Designing a minibinder for the C1q-binding protein of Plagiorchiida

The surface covered by this 65-residue binder combined an exposed beta-strand edge with neighbouring helices and loops, where hydrophobic side chains lay among charged ones. It belonged to the mitochondrial complement component 1 Q subcomponent-binding protein from Plagiorchiida.

Target sequence: MSSADKKEDLPMLEAHPDIRIRLRKPSGKSVIFNCSLPSRDTRQQLSAEGDPNLPTYSVDSVEMEGVPGYFVYTDLFDDNMYDHTMQLLMERQLDASFQDQLQDYCTAEEHKLYLKFLDEFHAYCRD

Starting binder: MKITIEITFNKGGGPRSVTIDIEDDDEEDEEALNDWILLFARHQARYLPKEEARRLIDAVERALQ

Co-folded model of the target and the binder:
Amino acid sequence: MSSADKKEDLPMLEAHPDIRIRLRKPSGKSVIFNCSLPSRDTRQQLSAEGDPNLPTYSVDSVEMEGVPGYFVYTDLFDDNMYDHTMQLLMERQLDASFQDQLQDYCTAEEHKLYLKFLDEFHAYCRD
Amino acid sequence: MKITIEITFNKGGGPRSVTIDIEDDDEEDEEALNDWILLFARHQARYLPKEEARRLIDAVERALQ
């Protein structure tokens, strides 16, 4: 069995979950960035087309902890506003290297959840 | 400043989340956050009536000085 066959047989194991990045000031106040991790193919394309040192996750919306459920969506941000938002997060260590580690972690967790799902499905079928 | 990352599996708000906490005790990083706060306020002021926009920017500038 080739590694390519195993890779193609496991497309549902690719993890691109939603992530929330909370920046909490010492006062206890928080701003929250709702973000998305790209698929492997999209990450490779963006890294090839751009600066590979830049992260490829996207910030989708901004939320204040005091107004939960209300989002300011970044599709209204001009390029300068969006770029400064990314720079803020990168300066807080949420850079391309961190993203690589996070995506590896998320993929491993998704795999564990899938195996647990199959295990429960098997148990359901036996009983 | 503390950084918390909450991860939600199964897109669309799935049944599980994992929280990863990152401690950031570099106090100089508050300057970058304050810069972002002012930029965000100026950006959002574009969507407010003129007088409300002015009040917002004035209040933010005073809070950051």

Initially, the binder's first strand paired with the target's edge from Asp18 to Arg24, and its helix lay against target Phe77, Met81 and Leu88. Each candidate was made from the working design, the best so far, and compared with it. All structures and binding effects here are computed estimates that only experiments could confirm.

1. Asp24 to Met with Arg46 to Lys ranked better and became the working design. In a binder loop, Asp24 had only grazed target Arg92, whereas methionine packed against Arg92 and Gln93, plausibly using their aliphatic stems. On the helix, Lys46 preserved the salt bridge to target Asp78.

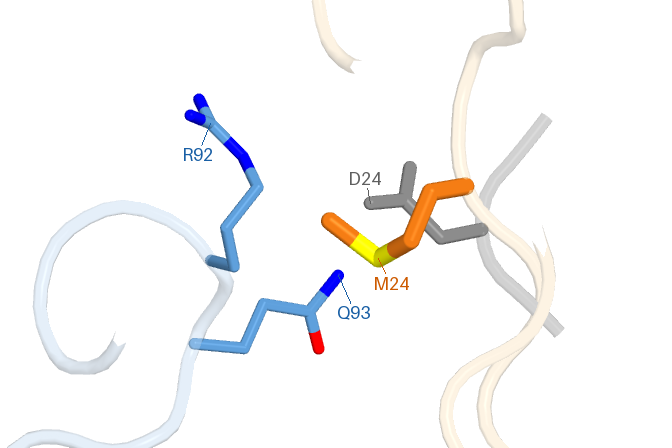
Asp24 to Met beside target Arg92 and Gln93, with the old side chain gray, the new one orange and target residues blue. Throughout, dashed lines are the polar contacts of just the one model drawn; the text counts only contacts that most of the models share.

2. Ile3 to Trp, Asp26 to Tyr and Trp36 to Asn scored far below the working design. The binder could no longer be placed reliably. Trp36 had packed among target Val31, Phe33, Met81 and Leu88 and hydrogen-bonded to Thr85, a site that small, polar asparagine would probably leave unfilled. Tryptophan might also have crowded target Leu23, which Ile3 had touched.

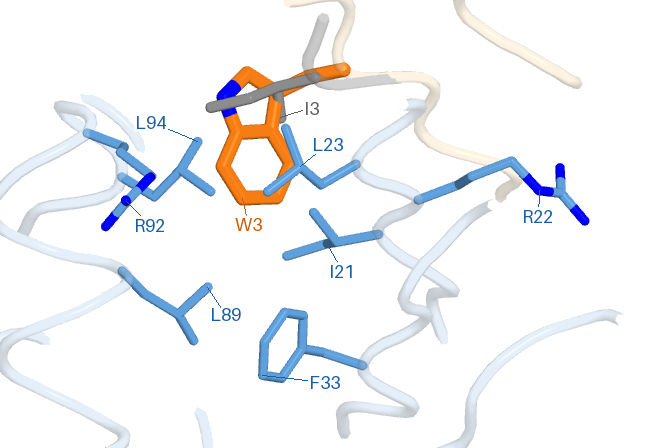
Ile3 to Trp among target residues including Leu23, Phe33 and Arg92.

3. Met24 to Glu with Tyr47 to Ser ranked lower. Glutamate still lay against target Arg92 but lost Gln93, and the short serine gave up the tyrosine's hydrogen bond to the backbone of target Leu76. Either loss could have mattered.

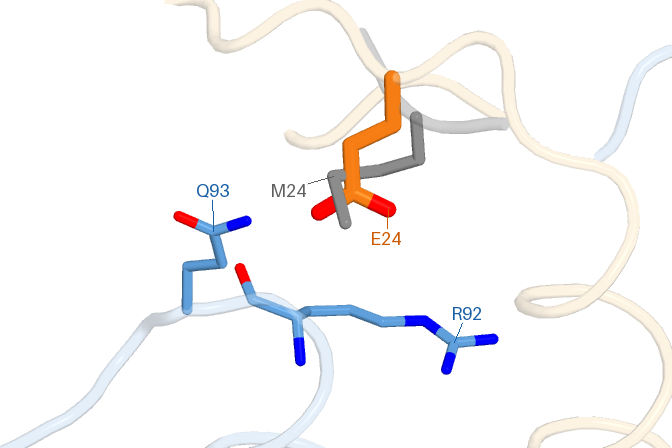
Met24 to Glu near target Arg92 and Gln93.

4. With Lys2 to Glu and Phe40 to Ile, predicted affinity decreased sharply. Glu2 gained a salt bridge to target Arg24, but Ile40 kept only Phe77 and Met81 of the phenylalanine's target partners, losing Val72. Binder Trp36 also lost target Met81, suggesting looser helix packing.

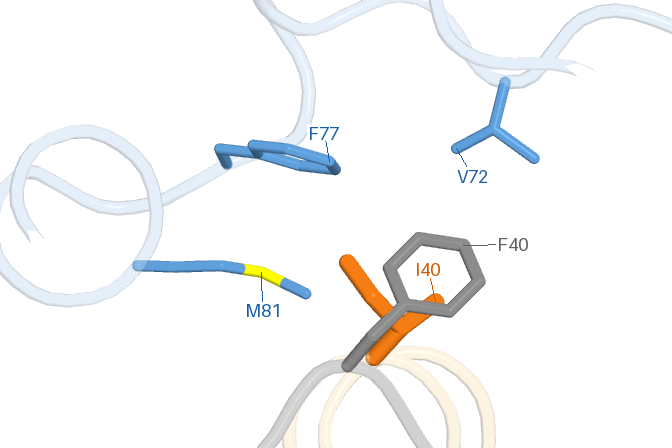
Phe40 to Ile facing target Val72, Phe77 and Met81.

5. Met1 to Pro ranked higher and was carried forward. Methionine had packed on target Leu23 and Arg92, while proline just brushed Gln93, and the binder shifted. Its first strand lost backbone bonds to target Arg22 and Arg24, and its second strand took over the pairing, including a bond from Arg16 to target Asp18. The gain probably came from this rearrangement.

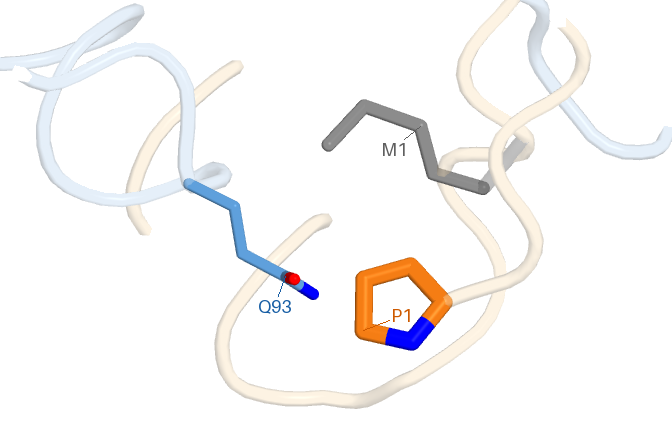
Met1 to Pro near target Gln93, with the old binder overlaid on the new pose.

6. Arg16 to Asn, Ala32 to Gly and His43 to Trp together ranked worse. Asn16 kept the backbone pairing, and Trp43 added packing on target Val72 and Leu76, but binder Met24 and Asp29 lost contacts with target Arg92. Glycine may have destabilized the helix, though the edits could not be separated.

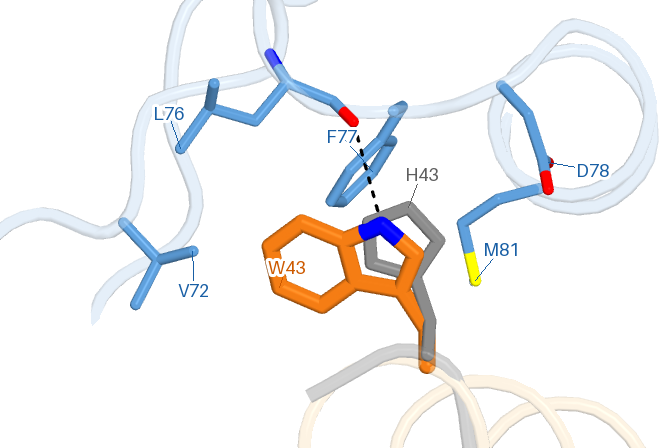
His43 to Trp beside target Val72, Leu76, Phe77, Asp78 and Met81.

7. Tyr47 to Phe left the ranking essentially unchanged, so tyrosine stayed. Both rings packed on target Leu76, suggesting that the hydroxyl contributed little in this pose.

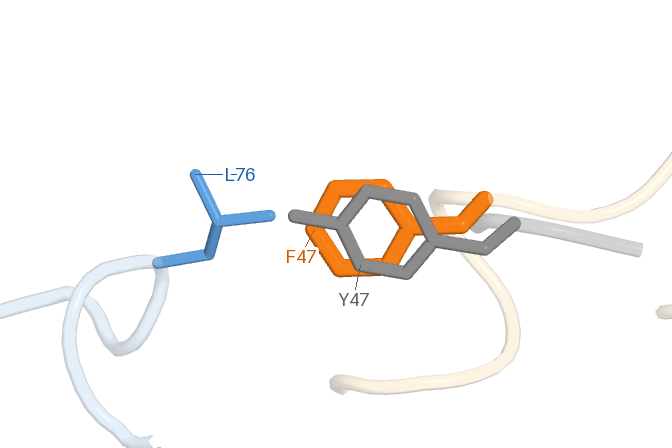
Tyr47 to Phe next to target Leu76.

8. Leu33 to Ile scored about level with the working design and was not kept. This helix position traded packing on target Lys25 for glancing contacts with Leu23, Val31 and Leu88. Either hydrophobic shape seemed acceptable.

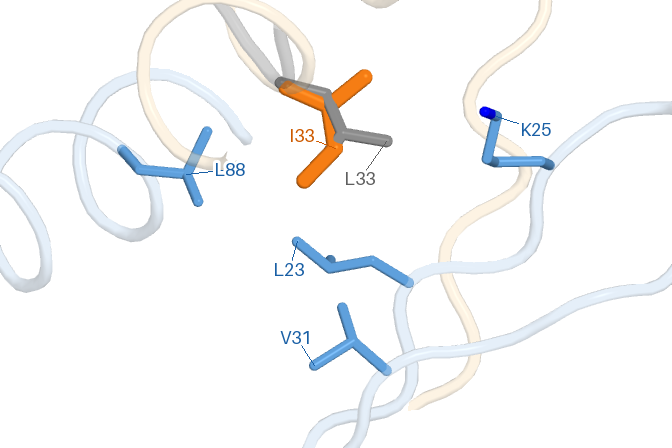
Leu33 to Ile among target Leu23, Lys25, Val31 and Leu88.

9. For Lys46 to Arg, predicted affinity held steady, and lysine remained. Either positive side chain formed a salt bridge with target Asp78. This hinted that Met24 had driven the first candidate's gain, although the pose had since changed.

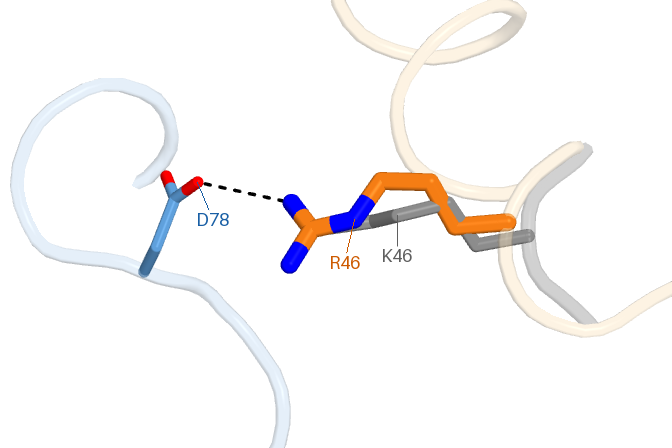
Lys46 to Arg opposite target Asp78.

10. Pro1 to Leu, Val18 to Trp and Ile22 to Gln ranked much lower. Val18 had packed on target Pro17, Ile19 and Leu102, and Ile22 on Leu23 and Leu94, both while bonding to the target's backbone. Their replacements, one bulky and one polar, barely reached the target. Leu1 settled on target Leu23 as the binder shifted toward its earlier strand pairing.

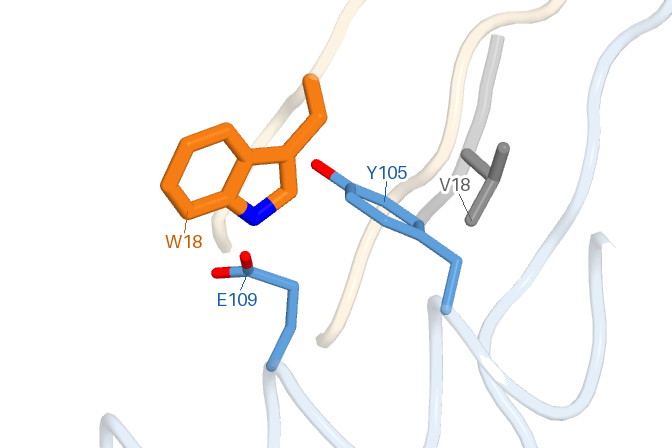
Val18 to Trp near target Tyr105 and Glu109, with the old binder overlaid on the new pose.

11. Gly13 to Phe, Arg16 to Pro and Glu28 to Ala ranked about the same and were set aside. Pro16 kept a backbone bond to target Asp18 and packed on Pro17 and Glu110, Ala28 hydrogen-bonded to target Arg92 through its backbone, and Phe13 found no lasting partner. The added contacts brought no net benefit.

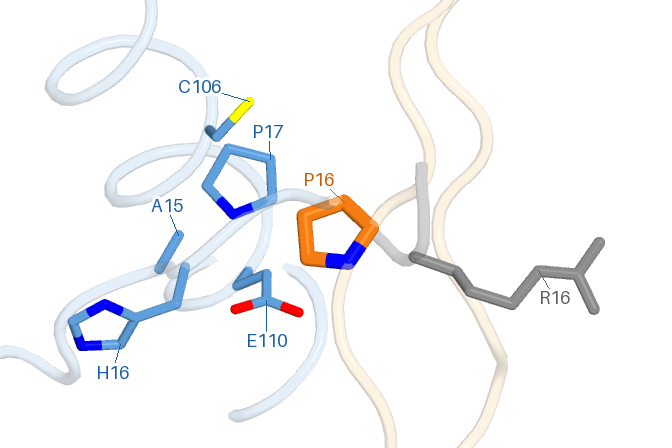
Arg16 to Pro near target Pro17, Cys106 and Glu110.

12. Predicted affinity decreased steeply with Leu33 to Ser, Phe40 to Tyr and Gln44 to Phe. Ser33 lost firm packing on target Lys25, and Tyr40 lost Val72, perhaps because its hydroxyl suited this hydrophobic patch poorly. Phe44 packed on target Val72, Leu76 and Phe77, but both binder strands lost contacts elsewhere.

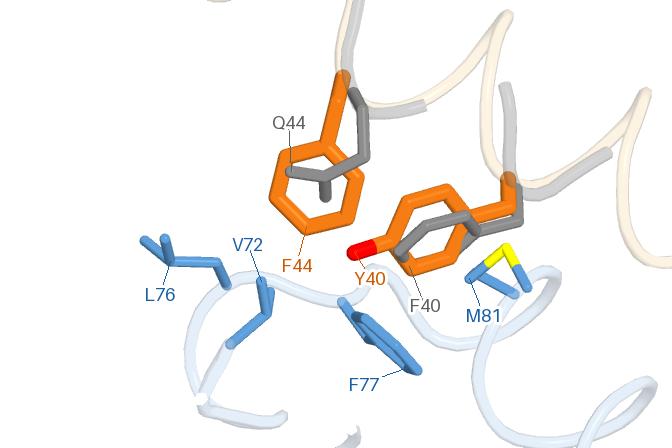
Phe40 to Tyr and Gln44 to Phe beside target Val72, Leu76, Phe77 and Met81.

13. Glu23 to Arg, Met24 to Lys and Ala32 to Gln ranked far worse. The salt bridge from Glu23 to target Arg24 vanished, as did the packing and backbone bond at binder position 24. Positive charges near target Arg24 and Arg92 were probably repelled, despite Gln32 gaining a hydrogen bond to Arg92.

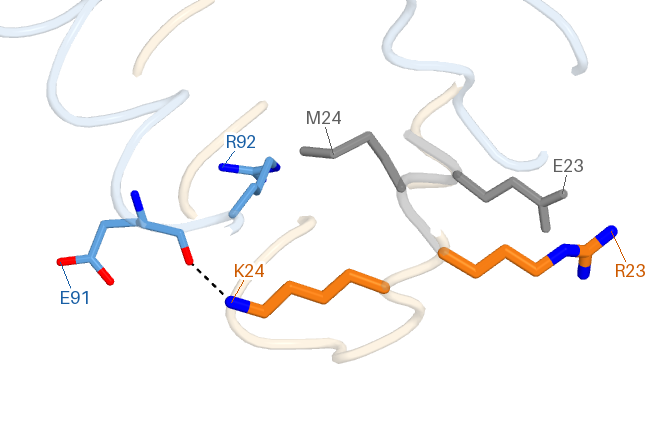
Met24 to Lys and Glu23 to Arg, with target Glu91 and Arg92 drawn and the old binder overlaid on the new pose.

14. Ile22 to Val made no appreciable difference to the ranking and was not adopted here. Valine lost target Leu94 but kept Leu23 and the backbone bonds to Arg22 and Arg24. A smaller beta-branched side chain apparently sufficed in this strand.

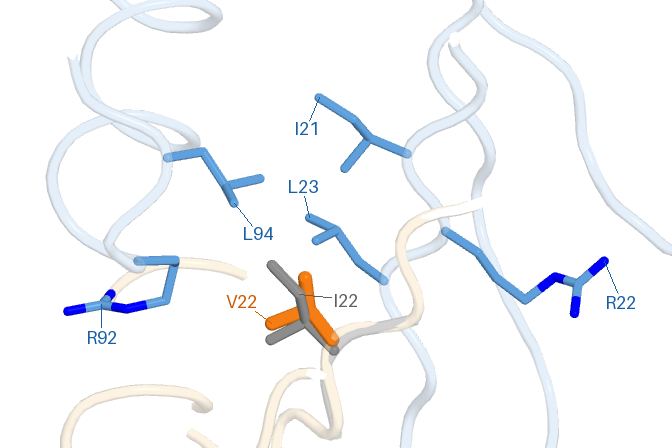
Ile22 to Val near target Ile21, Leu23 and Leu94.

15. The candidate with Val18 to Arg, Met24 to Phe and His43 to Ile scored far below the working design. The pose shifted, and Arg18 exchanged valine's packing and strand pairing for a salt bridge to target Glu109. Phe24 only skimmed the target, while Ile43 lost target Phe77 and the hydrogen bond to Leu76.

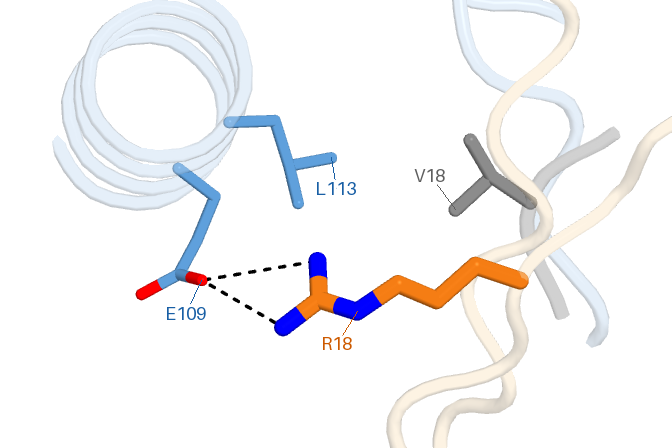
Val18 to Arg near target Glu109 and Leu113, with the old binder overlaid on the new pose.

16. Ile5 to Met, Pro15 to Glu and Met24 to Asp ranked worse. Asp24 formed a salt bridge with target Arg92 but gave up methionine's packing. Met5 lost target Phe98, and Glu15 lost proline's contacts with target Pro17, Cys106 and Glu109. The charge pair seemingly could not replace so much packing.

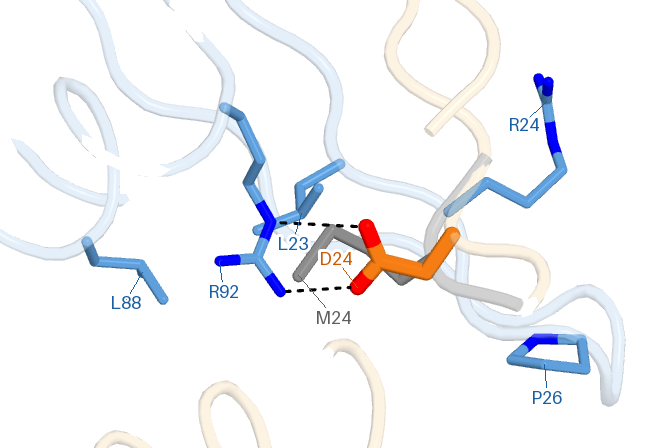
Met24 to Asp among target residues including Leu23, Arg24 and Arg92.

17. Combining Arg16 to Tyr, Leu33 to Ile and Phe40 to Thr decreased predicted affinity greatly. Tyr16 added packing on target Ala15 and Pro17, and Ile33 had been tolerated alone. The likelier cause was small, polar Thr40, which kept target Met81 but lost Val72 and Phe77.

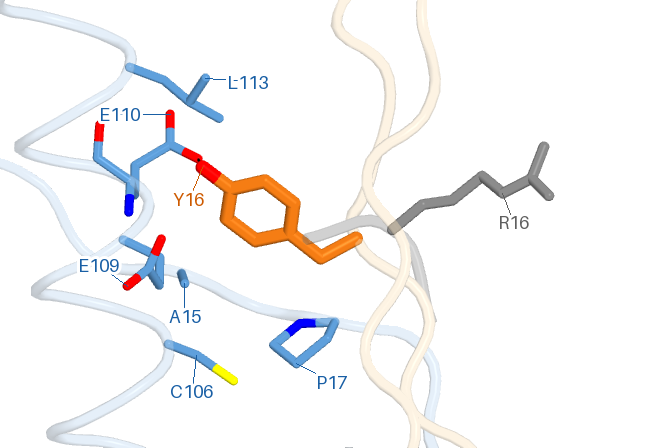
Arg16 to Tyr near target Ala15, Pro17 and Glu109.

18. Arg16 to Glu, Ile22 to Val and Glu30 to Gln ranked higher, giving a new working design. Glu16 and Val22 maintained strand pairing. On the helix, Gln30 packed on target Pro26, where glutamate had made no stable contact, and binder Pro1 gained contacts with target Arg92 and Gln93. Since Val22 alone had been neutral, the gain probably involved the other edits.

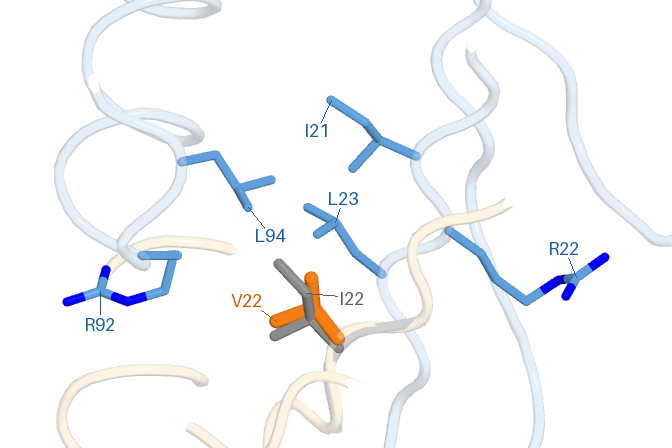
Ile22 to Val with target Ile21, Arg22, Leu23, Arg92 and Leu94.

19. Val22 to Thr with Leu33 to Gln ranked much worse. Both kept their contacts, and Thr22 added a hydrogen bond to target Arg92, although binder Pro1, Ile3 and Met24 each lost an interaction. The contacts explained the drop only partly, and burying polar groups may have been costly.

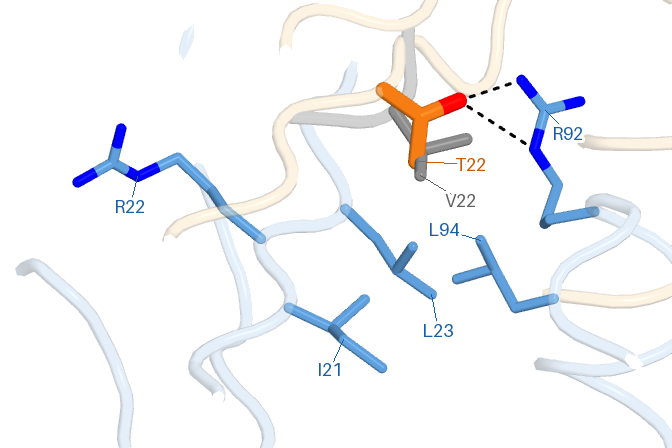
Val22 to Thr near target Leu23, Arg92 and Leu94.

Candidate 18 was the best overall, ranking far above the start with a confidently predicted interface. It carried Met1 to Pro, Arg16 to Glu, Ile22 to Val, Asp24 to Met, Glu30 to Gln and Arg46 to Lys.

Final binder: PKITIEITFNKGGGPESVTIDVEMDDEEDQEALNDWILLFARHQAKYLPKEEARRLIDAVERALQ

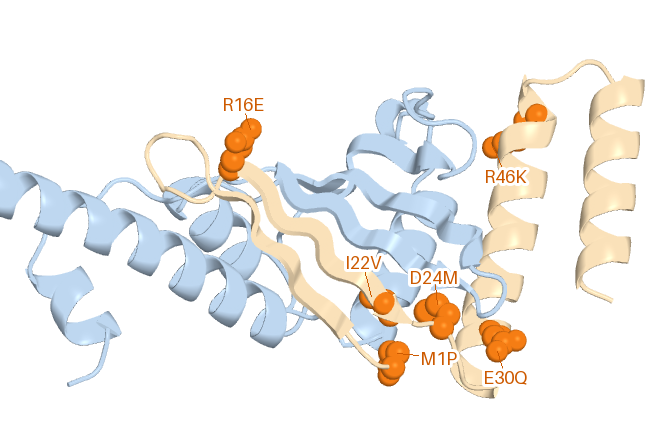
The final complex, with the target pale blue, the binder pale orange and side chains differing from the start as orange spheres.

The predictions favored a binder whose second strand paired with the target's edge from Asp18 to Arg24, an arrangement that appeared with Pro1. That strand held compact hydrophobic side chains at binder positions 18, 20 and 22, followed by Met24 against target Leu23, Arg24 and Arg92. On the helix, the predictions favored Trp36 near target Phe33 and Leu88, Phe40 across target Val72, Phe77 and Met81, and His43 bonding to the target's Leu76 backbone. Binder position 33 accepted leucine or isoleucine, position 46 either lysine or arginine, and position 47 tyrosine or phenylalanine.

Although most evidence came from combined edits, the predictions argued against replacing binder Trp36 or Phe40, enlarging Val18, putting polar groups at positions 22 and 33, or charging position 24. New salt bridges generally did not make up for lost packing.